Q: The target is a BON domain-containing protein from Betaproteobacteria: MKKTSLILLCSVFLFTACSTTPGQEAKAPSDPKLTGVALAAAVKGSLDNDLALQKFNLKVKAKDADVTIEGAVDEGEQIALAGMIAEKVKGVRYVDNKIDAKN
The starting nanobody, numbered sequentially along its chain, is: QVQLVESGGGLVQAGGSLRLSCAASGFIVDEVNVYWYRQAPGKEREWVAAIFRRSSRTEYADSVKGRFTISRDNAKNTVYLQMNSLKPEDTAVYYCYVYAGGRYWGQGTQVTVSA

The predicted pose of the binder on its target:
């Protein structure tokens, strides 16, 4: 009676795995870790793609996996944003945030 | 193993103060930038304050500037957020965050400010 209908429901629905996995922040790029000049270029690209930061043309240097950001922005919030963006780039270990705020 | 543990949250009346702690283990807190974030119900997580690697430099969101102070105690490997003149709009779960070879968040500590 009850035990026979169990099977039918389970099999259909892997297909509607539309229910997003809660852990689907899978940032799973398998790119190799960048270092040095290549890492600096990747960080620079990320900063230049940000709408709030692109106008400041921030400078990026890297030694191995350690990144330094230099330049000037308008507000302290932009300094923190730049650090956070740089820290999210794959391969970055430490960020020395040397950006100054004009205000 | 990198861990961050926030504490010090609670219920407080408007105008009151709280000090949050972010105790770090598995890395040296002076070697990374440390950030406080908060998330109010139904809102996106927003940045609150930062203290920078190997430096006394700090930055604050405009909404908390002058009321909140971030600090670091290297002997205790802990970062603090002193929150003064609290307002109901400061009600949120507060998280500390670092990047230390990976992205690490604490579990959060609830701050509730009643009118």
């Amino acid at each position: 009676m009850k035990k026979t209908s169990l099977i039918l429901l389970c099999s259909v629905f892997l297909f509607t795995a539309c229910s997003t996995t809660p852990g689907q922040e899978a940032k799973a790029p398998s790119d190799p870790k960048l270092t040095g000049v290549a890492l600096a270029a990747a960080v620079k690209g990320s900063l230049d793609n940000d709408l709030a930061l692109q106008k400041f043309n921030l400078k990026v240097k890297a030694k191995d996996a350690d990144v330094t950001i230099e330049g000037a922005v308008d507000e302290g919030e932009q300094i923190a944003l730049a650090g956070m963006i740089a820290e999210k780039v794959k391969g970055v270990r430490y960020v020395d945030n040397k950006i100054d705020a004009k205000n | 193993q990198v861990q961050l543990v926030e504490s010090g949250g609670g219920l407080v009346q408007a105008g009151g103060s709280l000090r949050l702690s972010c105790a770090a283990s598995g890395f040296i807190v002076d070697e990374v930038n440390v950030y406080w974030y908060r998330q109010a119900p139904g809102k996106e997580r927003e940045w609150v304050a930062a203290i920078f690697r190997r430096s006394s430099r700090t930055e604050y969101a405009d909404s908390v500037k002058g009321r909140f102070t971030i600090s670091r105690d290297n002997a205790k490997n802990t970062v603090y957020l002193q929150m003064n003149s609290l307002k109901p709009e400061d009600t949120a779960v507060y998280y500390c965050y670092v990047y230390a070879g990976g992205r690490y968040w604490g579990q959060g500590t609830q701050v509730t400010v009643s009118a």

A: Every structure and binding effect described here is a computer prediction, not a laboratory measurement.

Q: Is Arg103Glu, in the binder's CDR3, likely to strengthen binding?

A: Yes, the prediction is a gain. Arg103 lies against Lys88 on the target's helix, putting like charges together. Glutamate keeps the contact and adds a salt bridge, which probably explains the improvement. The binder's Tyr99 also reaches Lys88. This variant becomes the baseline.

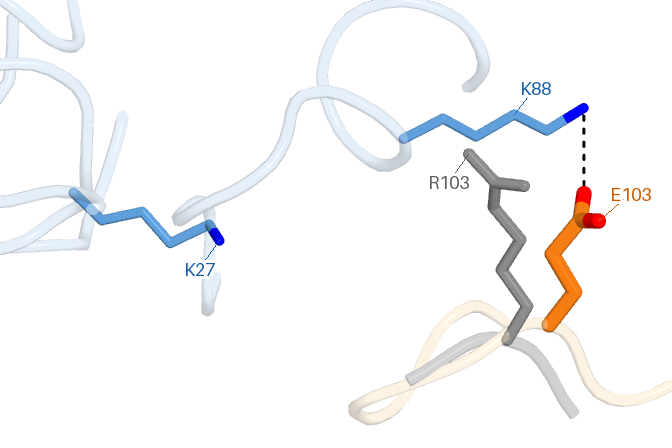
Arg103Glu is shown with target Lys27 and Lys88, with the old side chain gray, the new one orange and target residues blue. Throughout, dashed lines are the polar contacts of just the one model drawn; the text follows the consensus of the predictions, so the two can differ.

Q: Quick check on Tyr99Arg, also in CDR3: gain, loss, or wash?

A: A predicted loss. Tyrosine rests against target Glu87 and Lys88. Arginine touches both and hydrogen-bonds to the Glu87 backbone, but the binder's Glu103 loses its close fit with Lys88. Another positive charge beside that lysine may be unwelcome. Tyr99 stays.

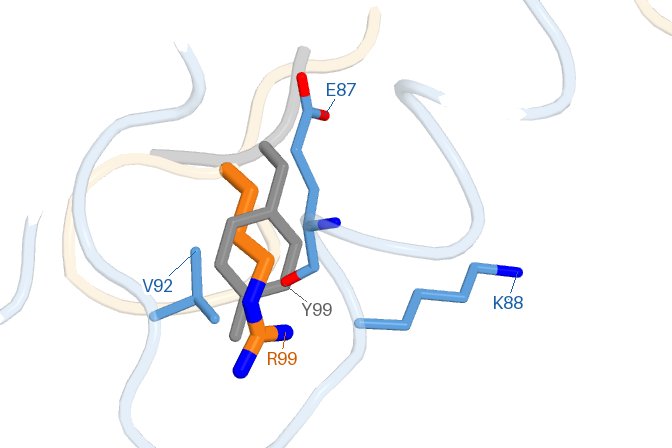
Tyr99Arg is shown with target Glu87, Lys88 and Val92.

Q: What are Arg57Leu and Tyr99Leu together likely to do to binding?

A: Diminish it sharply, with no reliable complex predicted. Arg57, in CDR2, hydrogen-bonds to the backbone of target Asn97 and Ile99, which a leucine side chain cannot do. The ring against Glu87 and Lys88 goes too, so neither replacement can be blamed alone. Both are dropped.

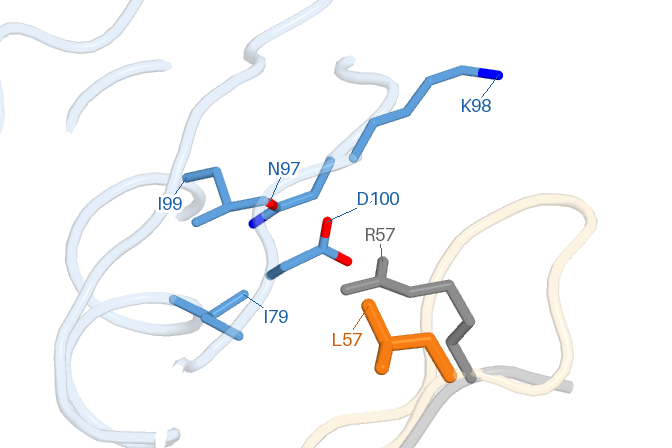
Arg57Leu is shown with target residues including Asn97, Lys98 and Ile99.

Q: Is the CDR2 variant Arg53Phe an improvement or a regression over the baseline?

A: A predicted regression. Arg53 lies along Tyr94 on the target's strand and forms a salt bridge with Asp96. Phenylalanine touches Tyr94, Val95 and Asp96, and the binder's Glu31 gains a hydrogen bond to Tyr94, but these apparently do not make up for the lost charge pair. Arg53 stays.

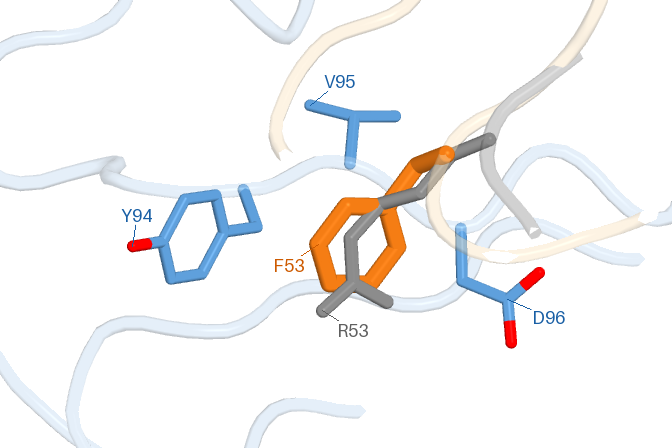
Arg53Phe is shown with target Tyr94, Val95 and Asp96.

Q: Is Arg57Ile likely to strengthen binding?

A: No, it is predicted to weaken it greatly, and no dependable pose emerges. Isoleucine is short, branched and unable to donate side-chain hydrogen bonds to target Asn97 and Ile99. As the only replacement here, it suggests that those backbone bonds are an important anchor. The baseline stands.

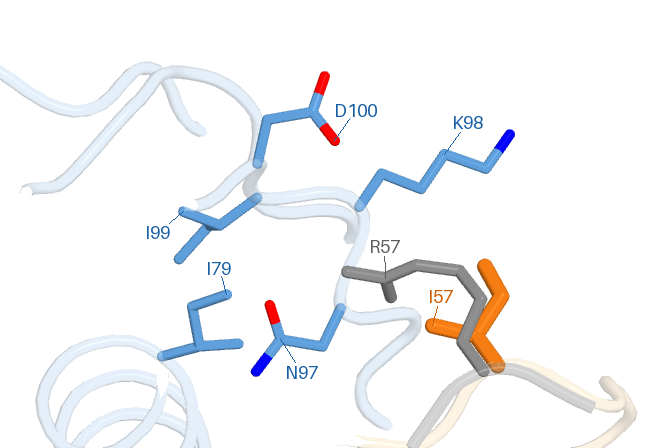
Arg57Ile is shown with target residues including Asn97, Lys98 and Ile99.

Q: Tyr35Arg, in CDR1: gain, loss, or wash?

A: A loss in the prediction. Tyr35 covers Ala80, Met84 and Glu87 on the target's helix and hydrogen-bonds to Glu87. Arginine makes a salt bridge with Glu87 but gives up the packing, which seems to be worth more. Tyr35 is kept.

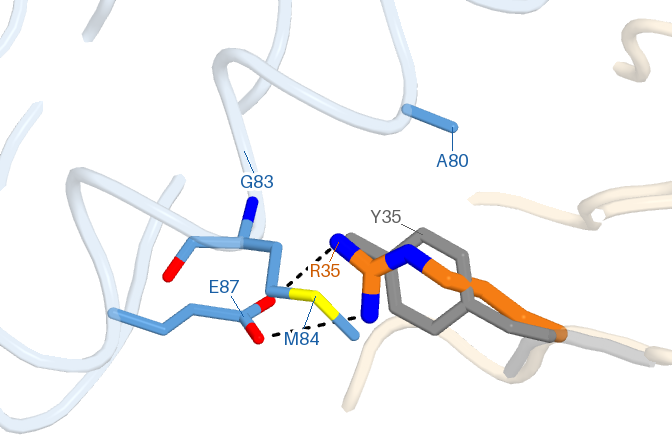
Tyr35Arg is shown with target Ala80, Gly83, Met84 and Glu87.

Q: What is Arg53Lys likely to do to binding?

A: Diminish it severely: the model cannot place the binder with confidence. Lysine keeps the positive charge, so charge alone seems insufficient. Arginine's flat, longer-reaching tip may be better at meeting target Tyr94 and Asp96 together, though without a pose that is conjecture. The baseline is unchanged.

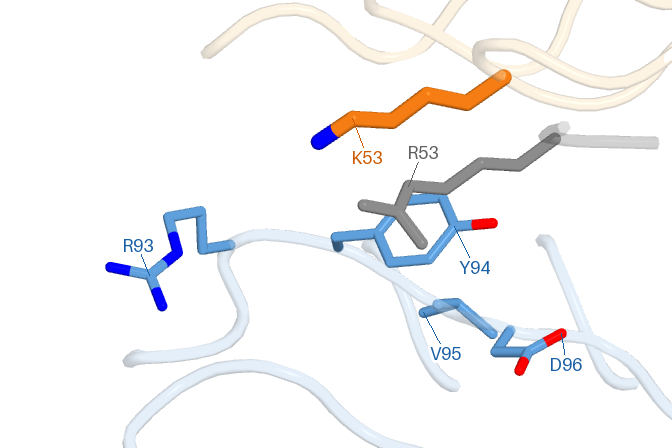
Arg53Lys is shown with target Arg93, Tyr94, Val95 and Asp96.

Q: Is Tyr35Lys an improvement or a regression?

A: A computed regression. Like arginine, lysine pairs with target Glu87 but loses the ring's contact with Ala80 and Met84. The binder's Asp62 also ends up near the like-charged target Glu77. Both replacements suggest that this spot needs surface coverage more than a charge pair, and Tyr35 remains.

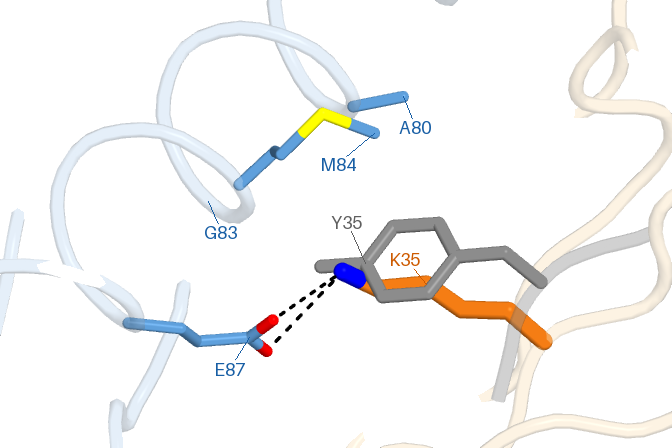
Tyr35Lys is shown with target Ala80, Gly83, Met84 and Glu87.

Q: Is Asn33Ser, in CDR1, likely to strengthen binding?

A: No, a large weakening is predicted, with no trustworthy complex. Asn33 hydrogen-bonds to target Glu87 and the Val95 backbone, linking helix and strand. Serine is polar too, but probably too short to span that gap. Asn33 stays.

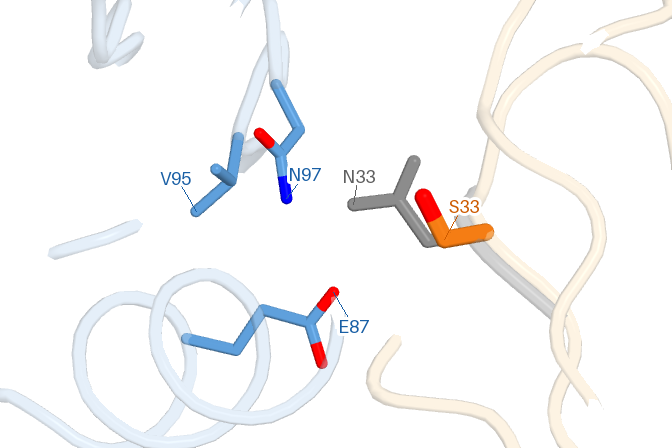
Asn33Ser is shown with target Glu87, Val95 and Asn97.

Q: Arg54Pro, in CDR2: gain, loss, or wash?

A: A predicted gain. Arg54 has no consistent contact with the target, whereas proline sits against Asp96. Its ring also restricts the backbone and may steady the loop carrying the binder's Phe52 and Arg53. Although the binder's Glu59 slips away from target Gly76, this becomes the baseline.

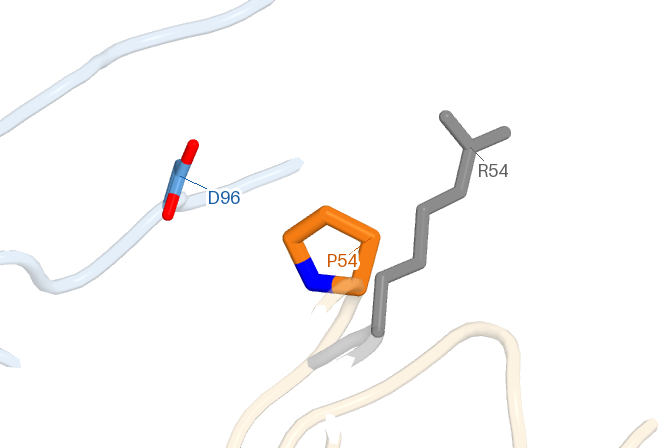
Arg54Pro is shown with target Asp96.

Q: What are Tyr97Glu and Glu103Ser, both in CDR3, likely to do to binding?

A: Diminish it greatly, according to the model, and the binder shifts position. Tyr97 lies against target Met84, while glutamate finds no lasting partner. Ser103 gives up the Lys88 salt bridge, and its backbone instead hydrogen-bonds to that of target Glu25. Either lost hold on the helix could contribute, and neither replacement is kept.

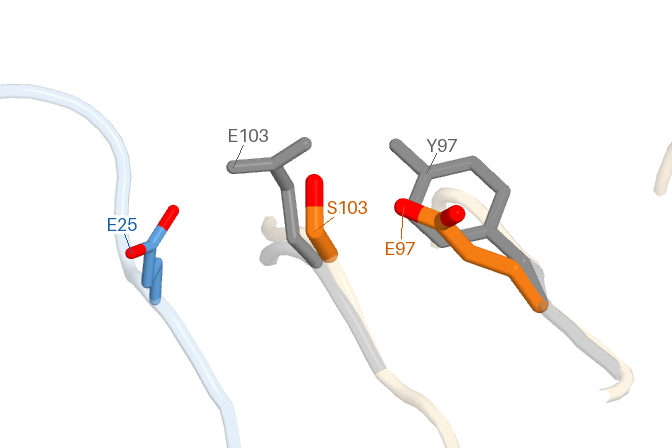
Glu103Ser and Tyr97Glu are shown with target Glu25, the old binder laid onto the new pose.

Q: Is the CDR1 variant Val32Arg an improvement or a regression?

A: A predicted improvement. In the baseline, Val32 makes no stable contact. The longer arginine lies along target Tyr94 and hydrogen-bonds to the backbone of Arg93. Because the bond is to backbone, Arg93's own positive charge need not be an obstacle. Arg32 joins the baseline.

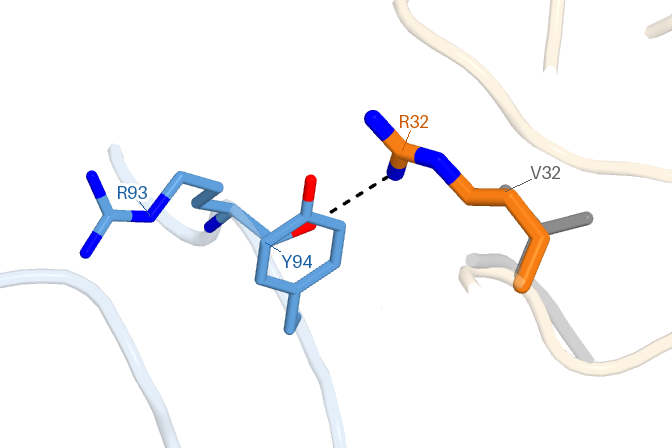
Val32Arg is shown with target Arg93 and Tyr94.

Q: Are Arg57Lys and Tyr99Ile together likely to strengthen binding?

A: Yes, that is the prediction. Lysine preserves the hydrogen bonds to the backbone of target Asn97 and Ile99. The binder's new isoleucine keeps contact with Glu87 and Lys88 and adds the hydrophobic Met84. Binder Asn33, Phe52 and Glu59 also settle against Glu87, Ala80 and Gly76, respectively. The fit looks snugger, but the credit cannot be divided, and both replacements enter the baseline.

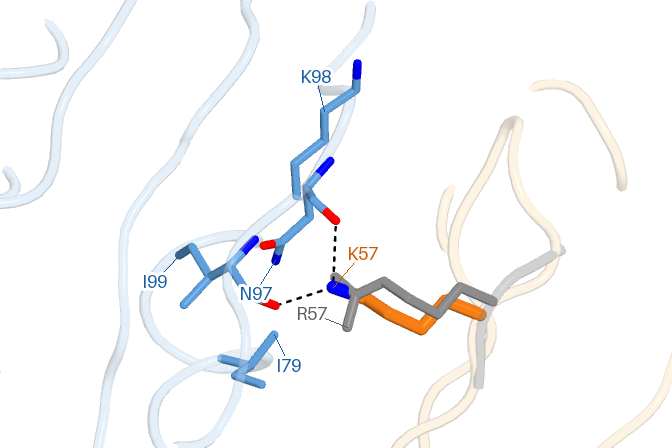
Arg57Lys is shown with target Ile79, Asn97, Lys98 and Ile99.

Q: Lys57Leu: gain, loss, or wash?

A: A large predicted loss. Leucine forfeits the bonds to target Asn97 and Ile99 and makes no regular contact in their place. A new hydrogen bond from binder Glu31 to target Tyr94 does not compensate. As with isoleucine, the likely problem is the lack of a long hydrogen-bond donor. Lys57 stays.

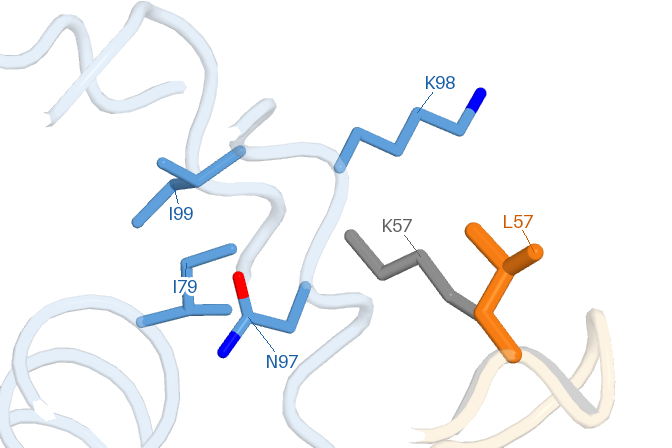
Lys57Leu is shown with target Ile79, Asn97, Lys98 and Ile99.

Q: What are Arg32Leu and Glu103Val together likely to do to binding?

A: Diminish it steeply in the prediction. Leu32 loses hold of target Arg93 and Tyr94, while Val103 only grazes Lys88 and cannot form a salt bridge. Both remove polar interactions that came with earlier gains, though their separate costs are unknown. The baseline holds.

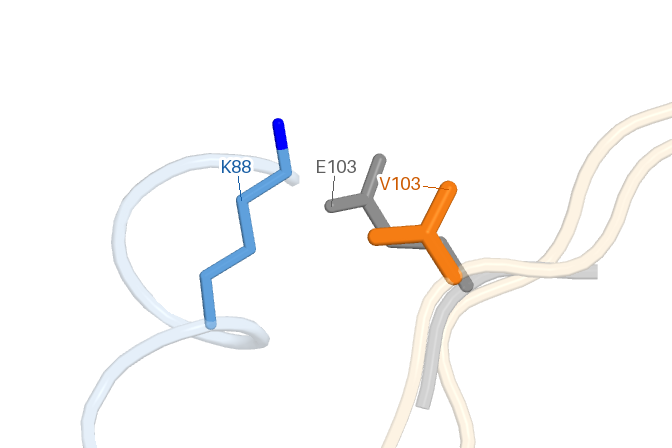
Glu103Val is shown with target Lys88.

Q: Is the CDR1 variant Glu31Arg an improvement or a regression?

A: Neither; it is predicted to perform about on par. Glu31 only brushes target Tyr94, and arginine lies against it more fully. That even a charge reversal changes so little suggests a peripheral position. Glu31 is retained.

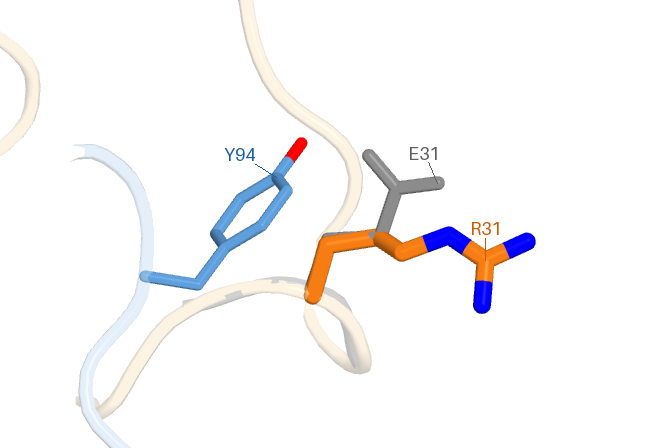
Glu31Arg is shown with target Tyr94.

Q: Which design comes out best overall?

A: The one carrying Val32Arg, Arg54Pro, Arg57Lys, Tyr99Ile and Arg103Glu. It is predicted to bind far better than the start, with a confidently modelled interface. Its sequence is: QVQLVESGGGLVQAGGSLRLSCAASGFIVDERNVYWYRQAPGKEREWVAAIFRPSSKTEYADSVKGRFTISRDNAKNTVYLQMNSLKPEDTAVYYCYVIAGGEYWGQGTQVTVSA

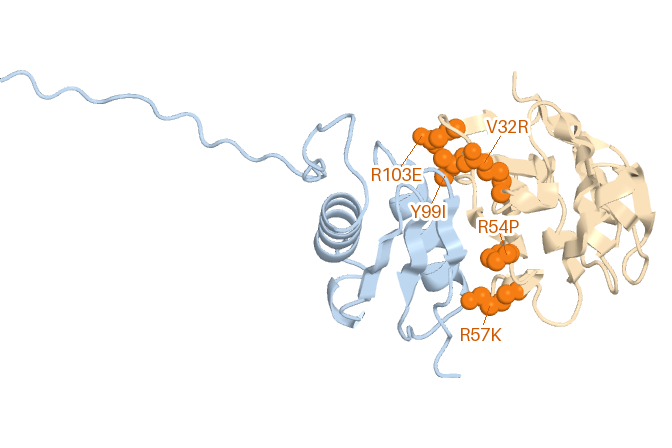
The final complex has the target in pale blue, the binder in pale orange and the side chains that differ from the start as orange spheres.

Q: What does this target want from a binder?

A: The predictions favor a binder that grips both the helix and the neighboring strand. On the helix, they favor aromatic or hydrophobic side chains over target Ala80, Met84 and Glu87, supplied by binder Tyr35, Tyr97 and Ile99, plus an acidic residue at binder position 103 facing Lys88. Binder Tyr37, Trp47 and Phe52 add packing, though no variant probes them.

Along the strand and its flanking loops, they favor side chains that hydrogen-bond to the target's backbone: binder Arg32 to Arg93, Asn33 to Val95, and lysine or arginine at 57 to Asn97 and Ile99. Proline suits binder position 54, beside target Asp96. Arginine is preferred at 53, against target Tyr94, although its Asp96 salt bridge is not evident in the final model.

The predictions argue against hydrophobic residues at binder position 57, serine at 33, lysine or phenylalanine at 53, arginine beside target Lys88, and trading the ring of binder Tyr35 for a salt bridge.